Changing a nanobody's interface with a PIN domain nuclease

The target was a bacterial PIN domain nuclease.

Target sequence: MNYLVDTHYLLWSLFSPENIGDKVKGILTKPQSIKFVSQITFWEISLKYSLGKLELSGITPSQLLLETEKAGYVIQEMHSEDLASFWQLPVMAGHRDPFDRLLIWQCMRHKLTFVSADKRAKDYCQHGLLLAE

Starting nanobody, numbered sequentially along the chain: QVQLVESGGGLVQAGGSLRLSCAASESISSLHAIGWFRQAPGPEREFVATISFKSGRTYYRNSVKGRFTISRDNAKNTVYLQMNNMKPEDTAVYYCAALKGVGFYDADDFDYWGQGTQVTVSS

Predicted starting complex, target first:
């Protein structure tokens, strides 16, 4: 089973695992599962870090990328076709965060099961998004 | 589960000072951060200041830097916001909020919220 985690689950898995419920923790620790993280997640992290809106326990976003790979995550690339086709993702009322919507689109295009703290993500299941519960 | 209670709000003249307190029902050292947000008439809660309990670092909205100071007293499970040289634009309901694990210092990421305390700055 191929999973893509959102930014919050990545950060929690590395720094705050007590925030992760038992079901998701089981998914992230299964030896048969492949866990991906998007390149867009690192752009969001780096942006928020530069704005003083994120504390990473004394490491930089560049160092976090290394720790992410050490933790067994596979970096999922964002191809130009993913970006250019993003206009096809249905617009949902009240769901405007471009980072969250890009992650959803990437999951749909690459048939990845989305592991997300975003409560709005389930609205995309009718359009083909696979969600972890 | 953390309960947060703000106190210390009230009326102050422009140029004056006020100190807000945020008392937590549990040890603040188990949290990632506590922050202050404020809401003037309108829909959005605006970031004011945050203190990280992992590093002790403090973060401030640019418009309050040099005037406001966030601090903590671990023994009392309390975070303070000292507000000096207050201006009419500081008038708002002030909320303390707690971030349980690592996350962004945006209102949407904070897990626990107090009920708010009114601060009014008269000109």
């Amino acid at each position: 089973m191929n999973y893509l985690v959102d930014t919050h689950y990545l950060l929690w898995s590395l720094f705050s695992p007590e925030n992760i419920g038992d079901k998701v923790k089981g998914i992230l620790t299964k030896p048969q599962s492949i866990k991906f993280v998007s390149q867009i997640t690192f752009w969001e992290i780096s942006l928020k870090y530069s704005l003083g809106k994120l504390e990473l326990s004394g490491i930089t976003p560049s160092q976090l990328l290394l720790e992410t790979e050490k933790a067994g995550y596979v970096i999922q690339e964002m191809h130009s076709e993913d970006l250019a086709s993003f206009w096809q993702l249905p617009v949902m009322a009240g769901h405007r965060d471009p980072f969250d919507r890009l992650l959803i689109w990437q999951c749909m295009r690459h048939k990845l099961t989305f592991v997300s703290a975003d409560k709005r993500a389930k609205d995309y299941c009718q359009h083909g998004l696979l969600l972890a519960e | 589960q953390v309960q947060l209670v703000e106190s210390g709000g009230g009326l102050v003249q422009a140029g004056g000072s006020l100190r807000l307190s945020c008392a937590a029902s549990e040890s603040i050292s188990s949290l990632h951060a506590i922050g202050w947000f404020r809401q003037a008439p309108g829909p959005e809660r605006e970031f004011v200041a945050t203190i990280s309990f992992k590093s002790g670092r403090t973060y401030y909205r640019n418009s309050v830097k040099g005037r406001f100071t966030i601090s903590r007293d671990n023994a009392k499970n309390t975070v303070y916001l000292q507000m000096n040289n207050m201006k009419p634009e500081d008038t708002a309901v002030y909320y303390c909020a707690a971030l349980k694990g690592v996350g962004f210092y945006d209102a949407d990421d904070f897990d626990y919220w107090g009920q708010g305390t009114q601060v009014t700055v008269s000109s």

Every structure and binding outcome here was predicted by computation, and none was measured.

The first trial put aspartate in place of Tyr105 in the nanobody's CDR3 loop, and the predicted loss was large. Tyrosine had rested against target Lys53, their backbones joined by a hydrogen bond. With aspartate, no reliable complex emerged. A neighboring lysine was apparently not enough to make a short, charged side chain a substitute for the ring.

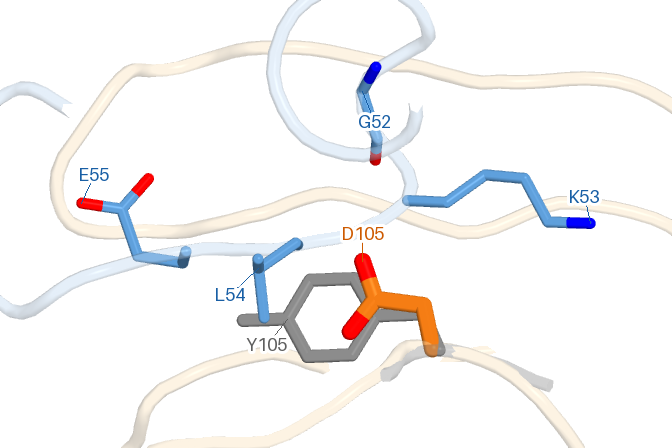
Aspartate (orange) in place of Tyr105 (gray), with target Gly52, Lys53, Leu54 and Glu55 in blue. Dashes in these pictures mark polar contacts in a single prediction; a bond that most other predictions lack is treated as absent in the text.

Alanine in place of the binder's Asp106 scored far below the starting design. Aspartate had formed salt bridges with target Lys48 and Lys53, and without it the nanobody could not be placed with confidence. Those lysines probably needed a negative partner.

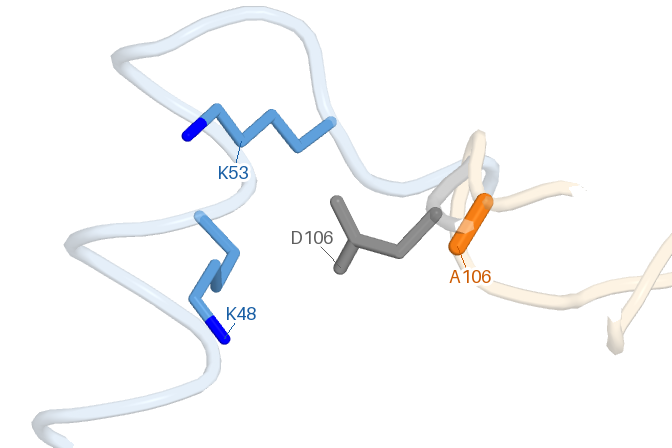
Alanine in place of Asp106, with target Lys48 and Lys53.

Threonine in place of Gly103 and leucine in place of Tyr105, both in CDR3, were predicted to weaken binding. Glycine had only grazed the target, whereas threonine hydrogen-bonded to its His8, and leucine kept the backbone bond to target Lys53. However, binder Val102 lost its hold on target Trp12, and binder Tyr59 its hydrogen bond to target Glu55. These losses may have outweighed the new contacts.

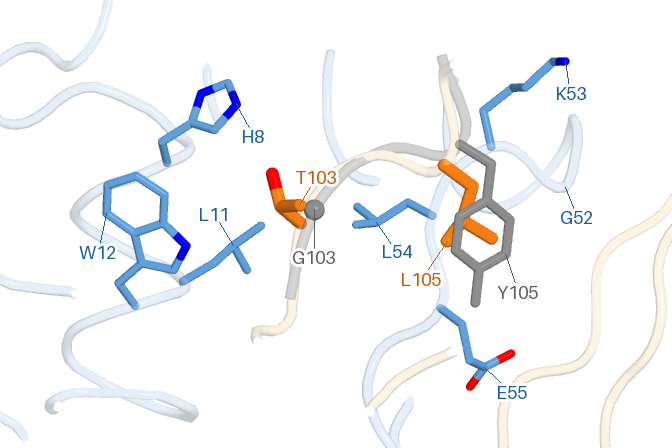
Leucine in place of Tyr105 and threonine in place of Gly103, with target His8, Trp12 and Lys53.

Phenylalanine in place of the binder's Gly101 brought a predicted gain. Glycine had scarcely reached target Ser16 and Asn19, while the ring lay against both and against Glu18. Covering this surface seemed to repay the loss of a backbone hydrogen bond from binder Val102 to target Ser16. This became the best design so far.

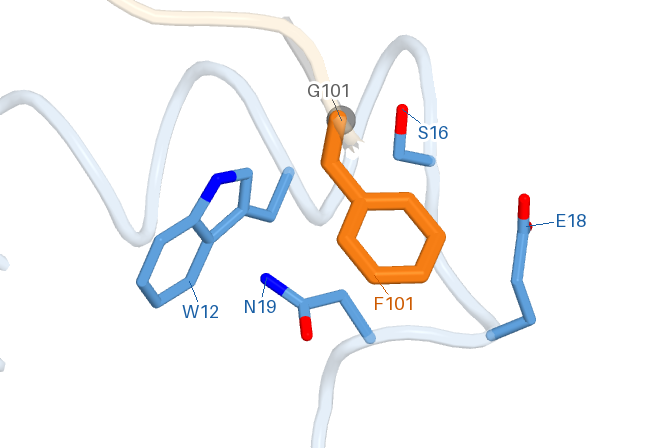
Phenylalanine in place of Gly101, with target Ser16, Glu18 and Asn19.

With proline in place of the binder's Asp109, the predicted effect was strongly negative. Aspartate had touched and hydrogen-bonded to target His8, and the variant had no dependable binding arrangement. Proline's side chain cannot make that bond, and its rigid ring may also have distorted CDR3.

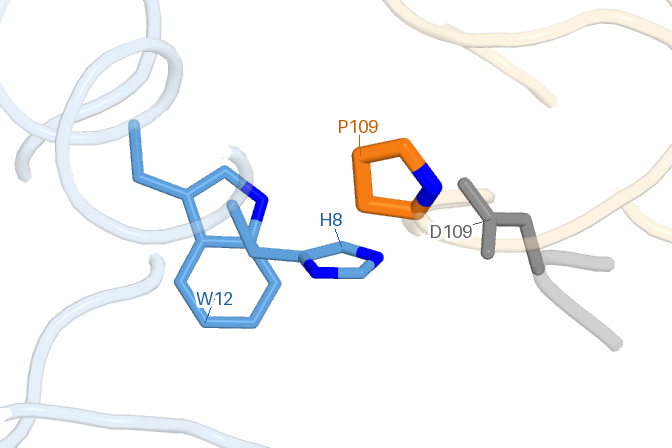
Proline in place of Asp109, with target His8 and Trp12.

A nanobody with isoleucine in place of Val102 and glutamate in place of Asp106 was predicted to bind more tightly. Like valine, isoleucine nestled against target Leu11, Trp12 and Phe15, with a backbone hydrogen bond to Trp12. Glutamate lay along target Lys48 and kept that salt bridge, though the one to Lys53 was absent in this model. Either slightly larger side chain could have improved the fit, and both were carried forward.

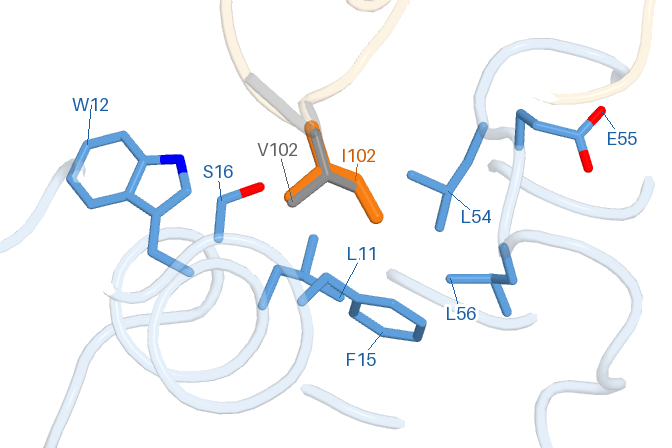
Isoleucine in place of Val102, with target Leu11, Trp12 and Phe15.

The next trial gave the binder alanine in place of Ser55 and lysine in place of Tyr105, and it scored below the best design so far. Alanine gave up serine's hydrogen bond to target Glu55. Lysine added a salt bridge to that same glutamate and preserved the contacts with target Lys53. The new charge pair apparently could not make up for removing the serine hydroxyl, the aromatic ring or both.

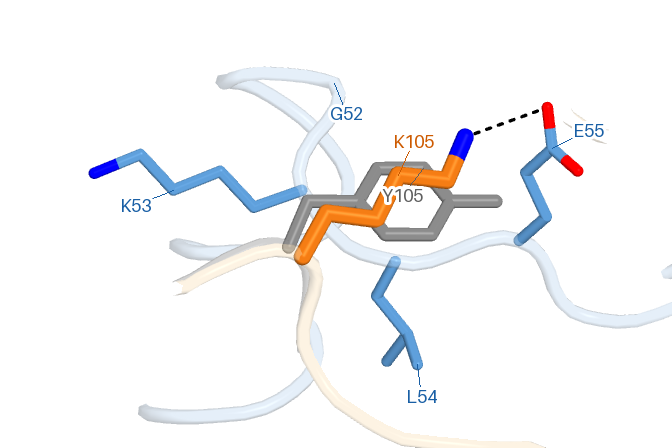
Lysine in place of Tyr105, with target Lys53 and Glu55.

Tryptophan in place of Ile102 and tyrosine in place of Gly103 produced a large predicted loss. The binder's isoleucine had fitted against target Leu11, Trp12 and Phe15, while its glycine had made little contact. No trustworthy complex was found afterward. Two adjacent bulky rings may have been more than this stretch of the interface could hold.

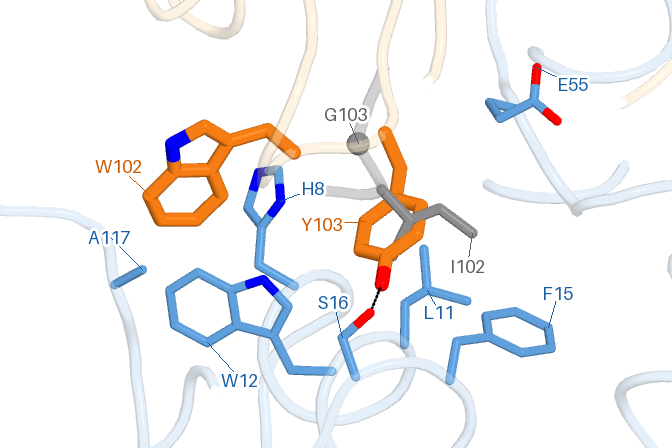
Tryptophan in place of Ile102 and tyrosine in place of Gly103, with target His8, Leu11, Trp12 and Phe15.

With tyrosine in place of Asp109, the nanobody was predicted to bind more weakly. Tyrosine still touched target His8 but made no hydrogen bond to it. Binder Ile102 also lost its packing against target Trp12, and binder Phe104 traded target His8 for Ile45. The larger residue seemed to cost a polar contact and unsettle its neighbors.

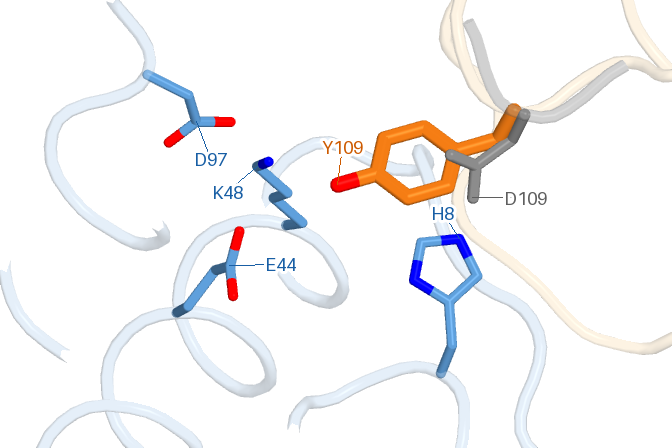
Tyrosine in place of Asp109, with target His8, Glu44 and Lys48.

Histidine in place of Tyr105, combined with proline in place of Asp109, scored far below the best design so far. The original binder residues had engaged target Lys53 and His8, respectively, but the variant's placement was too uncertain to read contacts from. Proline alone had already caused a large predicted loss, so this trial said little about histidine.

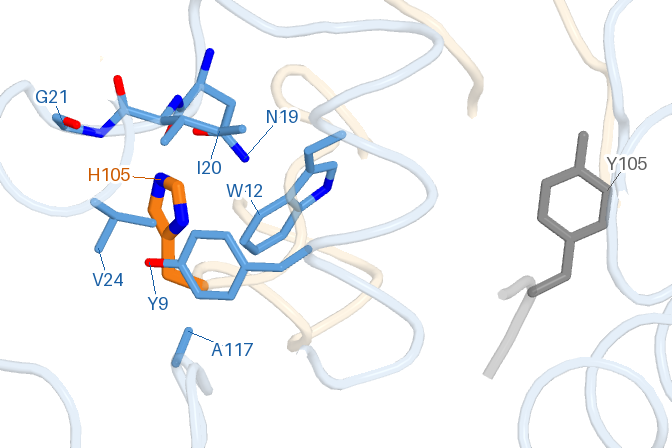
Histidine in place of Tyr105, with the variant overlaid on the earlier design's pose and target Tyr9, Trp12 and Asn19 drawn.

Arginine in place of the binder's Tyr105 had a negative predicted effect. It retained tyrosine's backbone bond and packing with target Lys53 and also reached Glu55, so the contacts did not explain the result. One possibility was that a flexible, positive side chain suited the space beside a lysine less well than a neutral ring.

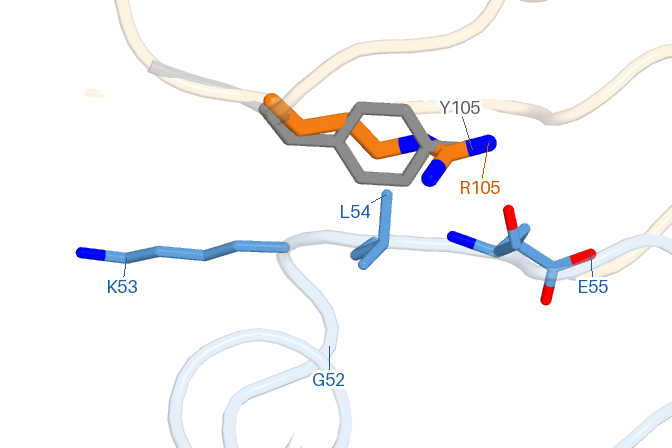
Arginine in place of Tyr105, with target Lys53 and Glu55.

Asparagine in place of Arg57, combined with phenylalanine in place of Tyr105, scored above the best design so far. In the binder's CDR2, arginine's salt bridge to target Glu55 gave way to a hydrogen bond from asparagine, and binder Ser52 gained another to the same residue. Phenylalanine kept the contacts with target Lys53 and also leaned on Glu55. The polar network, the ring's fit or both may have helped, and both changes were kept.

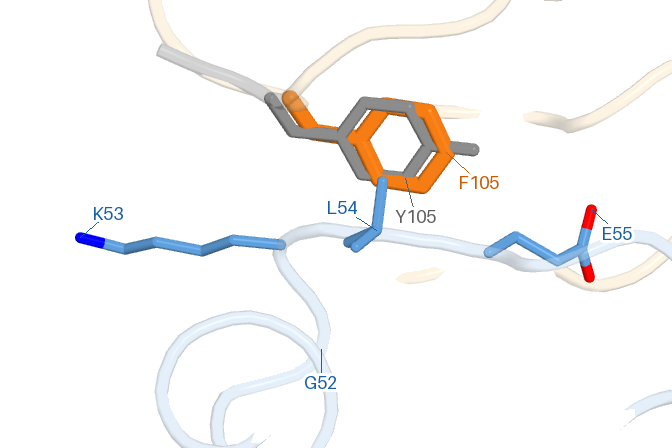
Phenylalanine in place of Tyr105, with target Lys53, Leu54 and Glu55.

Given glycine in place of His32 and serine in place of Phe104, the nanobody was predicted to bind far more weakly. Histidine had only brushed target Glu55, but phenylalanine had sat among target Thr7, His8, Glu44, Lys48 and Leu54. The variant had no convincing bound position. Removing that well-surrounded ring was the likelier cause, although the changes were not tested separately.

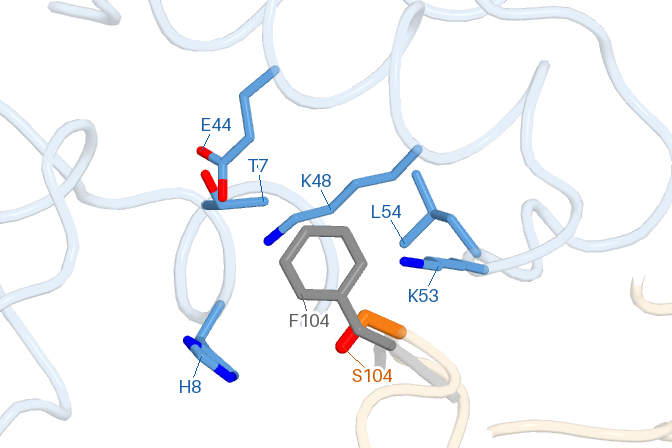
Serine in place of Phe104, with target Thr7, His8, Glu44, Lys48 and Leu54.

Leucine in place of Phe53 and asparagine in place of Ser55, both in CDR2, left predicted binding about the same. Neither residue at binder position 53 made lasting contact, and asparagine took over serine's hydrogen bond to target Glu55. Elsewhere, binder Ser52 lost its bond to that glutamate and binder Glu106 its salt bridge to target Lys53, with little net effect. Neither change was kept.

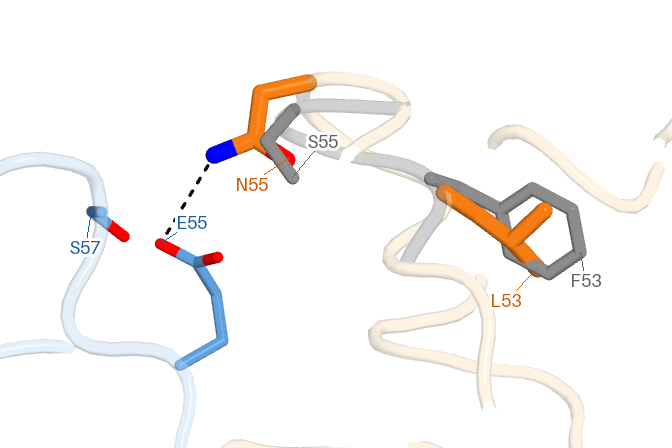
Asparagine in place of Ser55 and leucine in place of Phe53, with target Glu55 and Ser57.

Putting leucine in place of Phe105 and glutamine in place of Glu106 in the binder led to a predicted loss. Leucine held on to target Lys53 but no longer reached Glu55. Glutamate had bridged both target Lys48 and Lys53 in the best design so far, whereas neutral glutamine made only faint contact with Lys48. This again suggested a need for negative charge, though losing the ring may have contributed.

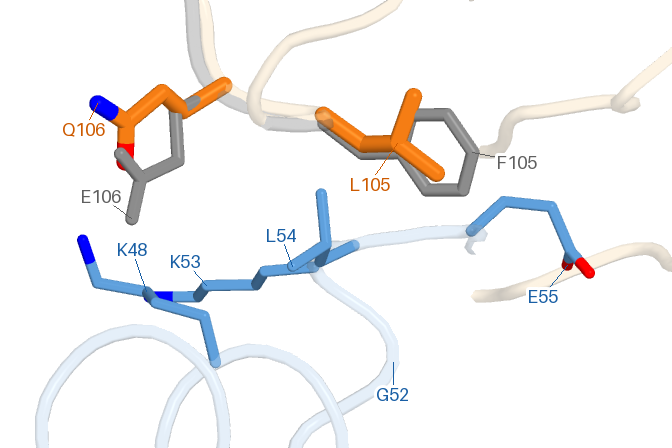
Leucine in place of Phe105 and glutamine in place of Glu106, with target Lys48, Lys53 and Glu55.

For valine in place of Ile102 and tyrosine in place of Phe104, the predicted effect was roughly neutral. The binder's valine covered the same hydrophobic patch as isoleucine and added a backbone hydrogen bond to target Ser16. Tyrosine kept most of the ring's contacts, losing target Thr7 but hydrogen-bonding to Glu44. These conservative changes appeared tolerable together, but were not carried forward.

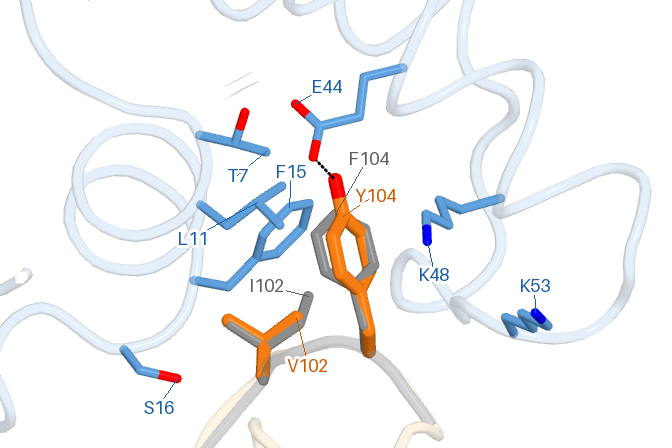
Tyrosine in place of Phe104 and valine in place of Ile102, with target Thr7, Leu11, Phe15 and Glu44.

Lysine in place of Phe104, with glutamine in place of Asp109, scored far below the best design so far. Glutamine preserved aspartate's contacts with target His8, which pointed suspicion at the lysine. It formed a salt bridge with target Glu44, but lost the ring's packing against Thr7, His8 and Leu54 and brought a positive charge close to target Lys48. Binder Glu106 also let go of target Lys53. Pairing with one charge probably could not offset lost packing and repulsion from another.

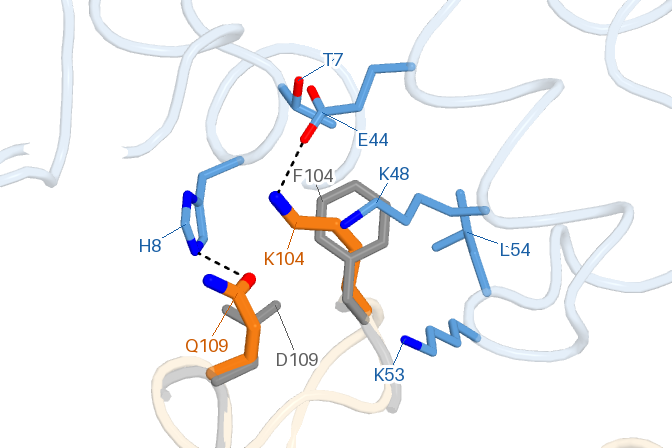
Lysine in place of Phe104 and glutamine in place of Asp109, with target His8, Glu44 and Lys48.

Glycine in place of the binder's Ser52 and tyrosine in place of its Ile102 had a strongly negative predicted effect. Glycine removed a hydrogen bond to target Glu55. Tyrosine reached target Leu56 and Ser57 but stopped packing against Trp12, although the backbone bond survived. Binder Glu106 also parted from target Lys53. The ring may have been too large for its site, though the missing serine could share the blame.

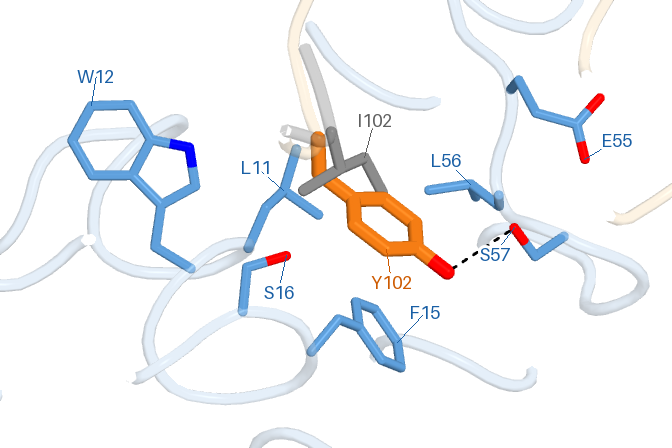
Tyrosine in place of Ile102, with target Leu11, Trp12, Phe15, Leu56 and Ser57.

The best design overall carried asparagine in place of Arg57, phenylalanine in place of Gly101, isoleucine in place of Val102, phenylalanine in place of Tyr105 and glutamate in place of Asp106. It was predicted to bind far more tightly than the starting nanobody, and its interface was modelled with confidence.

Final sequence: QVQLVESGGGLVQAGGSLRLSCAASESISSLHAIGWFRQAPGPEREFVATISFKSGNTYYRNSVKGRFTISRDNAKNTVYLQMNNMKPEDTAVYYCAALKFIGFFEADDFDYWGQGTQVTVSS

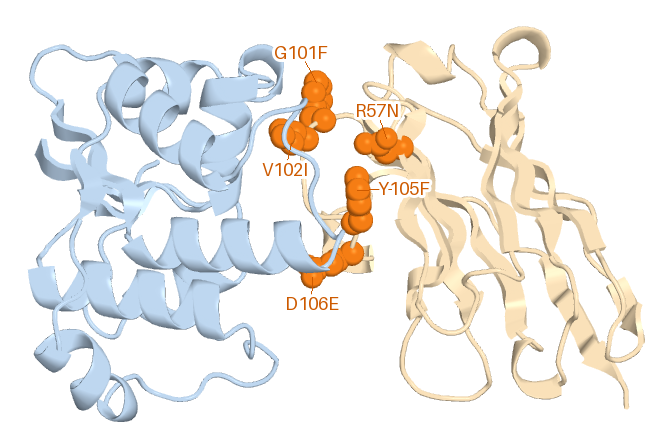
The whole final complex, with the target in pale blue, the binder in pale orange and side chains that differ from the start as orange spheres.

Against this target, the predictions favored an interface carried mainly by the binder's CDR3. They favored phenylalanine at 101 to cover target Ser16, Glu18 and Asn19, and isoleucine or valine at 102 against target Leu11, Trp12 and Phe15. Binder position 104 suited phenylalanine or tyrosine among target His8, Glu44, Lys48 and Leu54, and 105 suited the same rings, with its backbone bonded to target Lys53. An acidic residue at binder position 106 answered target Lys48 and Lys53, while aspartate at 109 hydrogen-bonded to target His8. In CDR2, the favored arrangement surrounded target Glu55 with neutral hydrogen-bond donors at binder positions 52, 55, 57 and 59.

The predictions argued against giving the binder a charged residue at 105, a neutral one at 106, or proline or tyrosine at 109. On evidence from paired changes only, they also disfavored large rings at 102, replacing Gly103 and removing the ring at 104. Designs that added a salt bridge while giving up an aromatic ring at 104 or 105 were predicted to bind more weakly.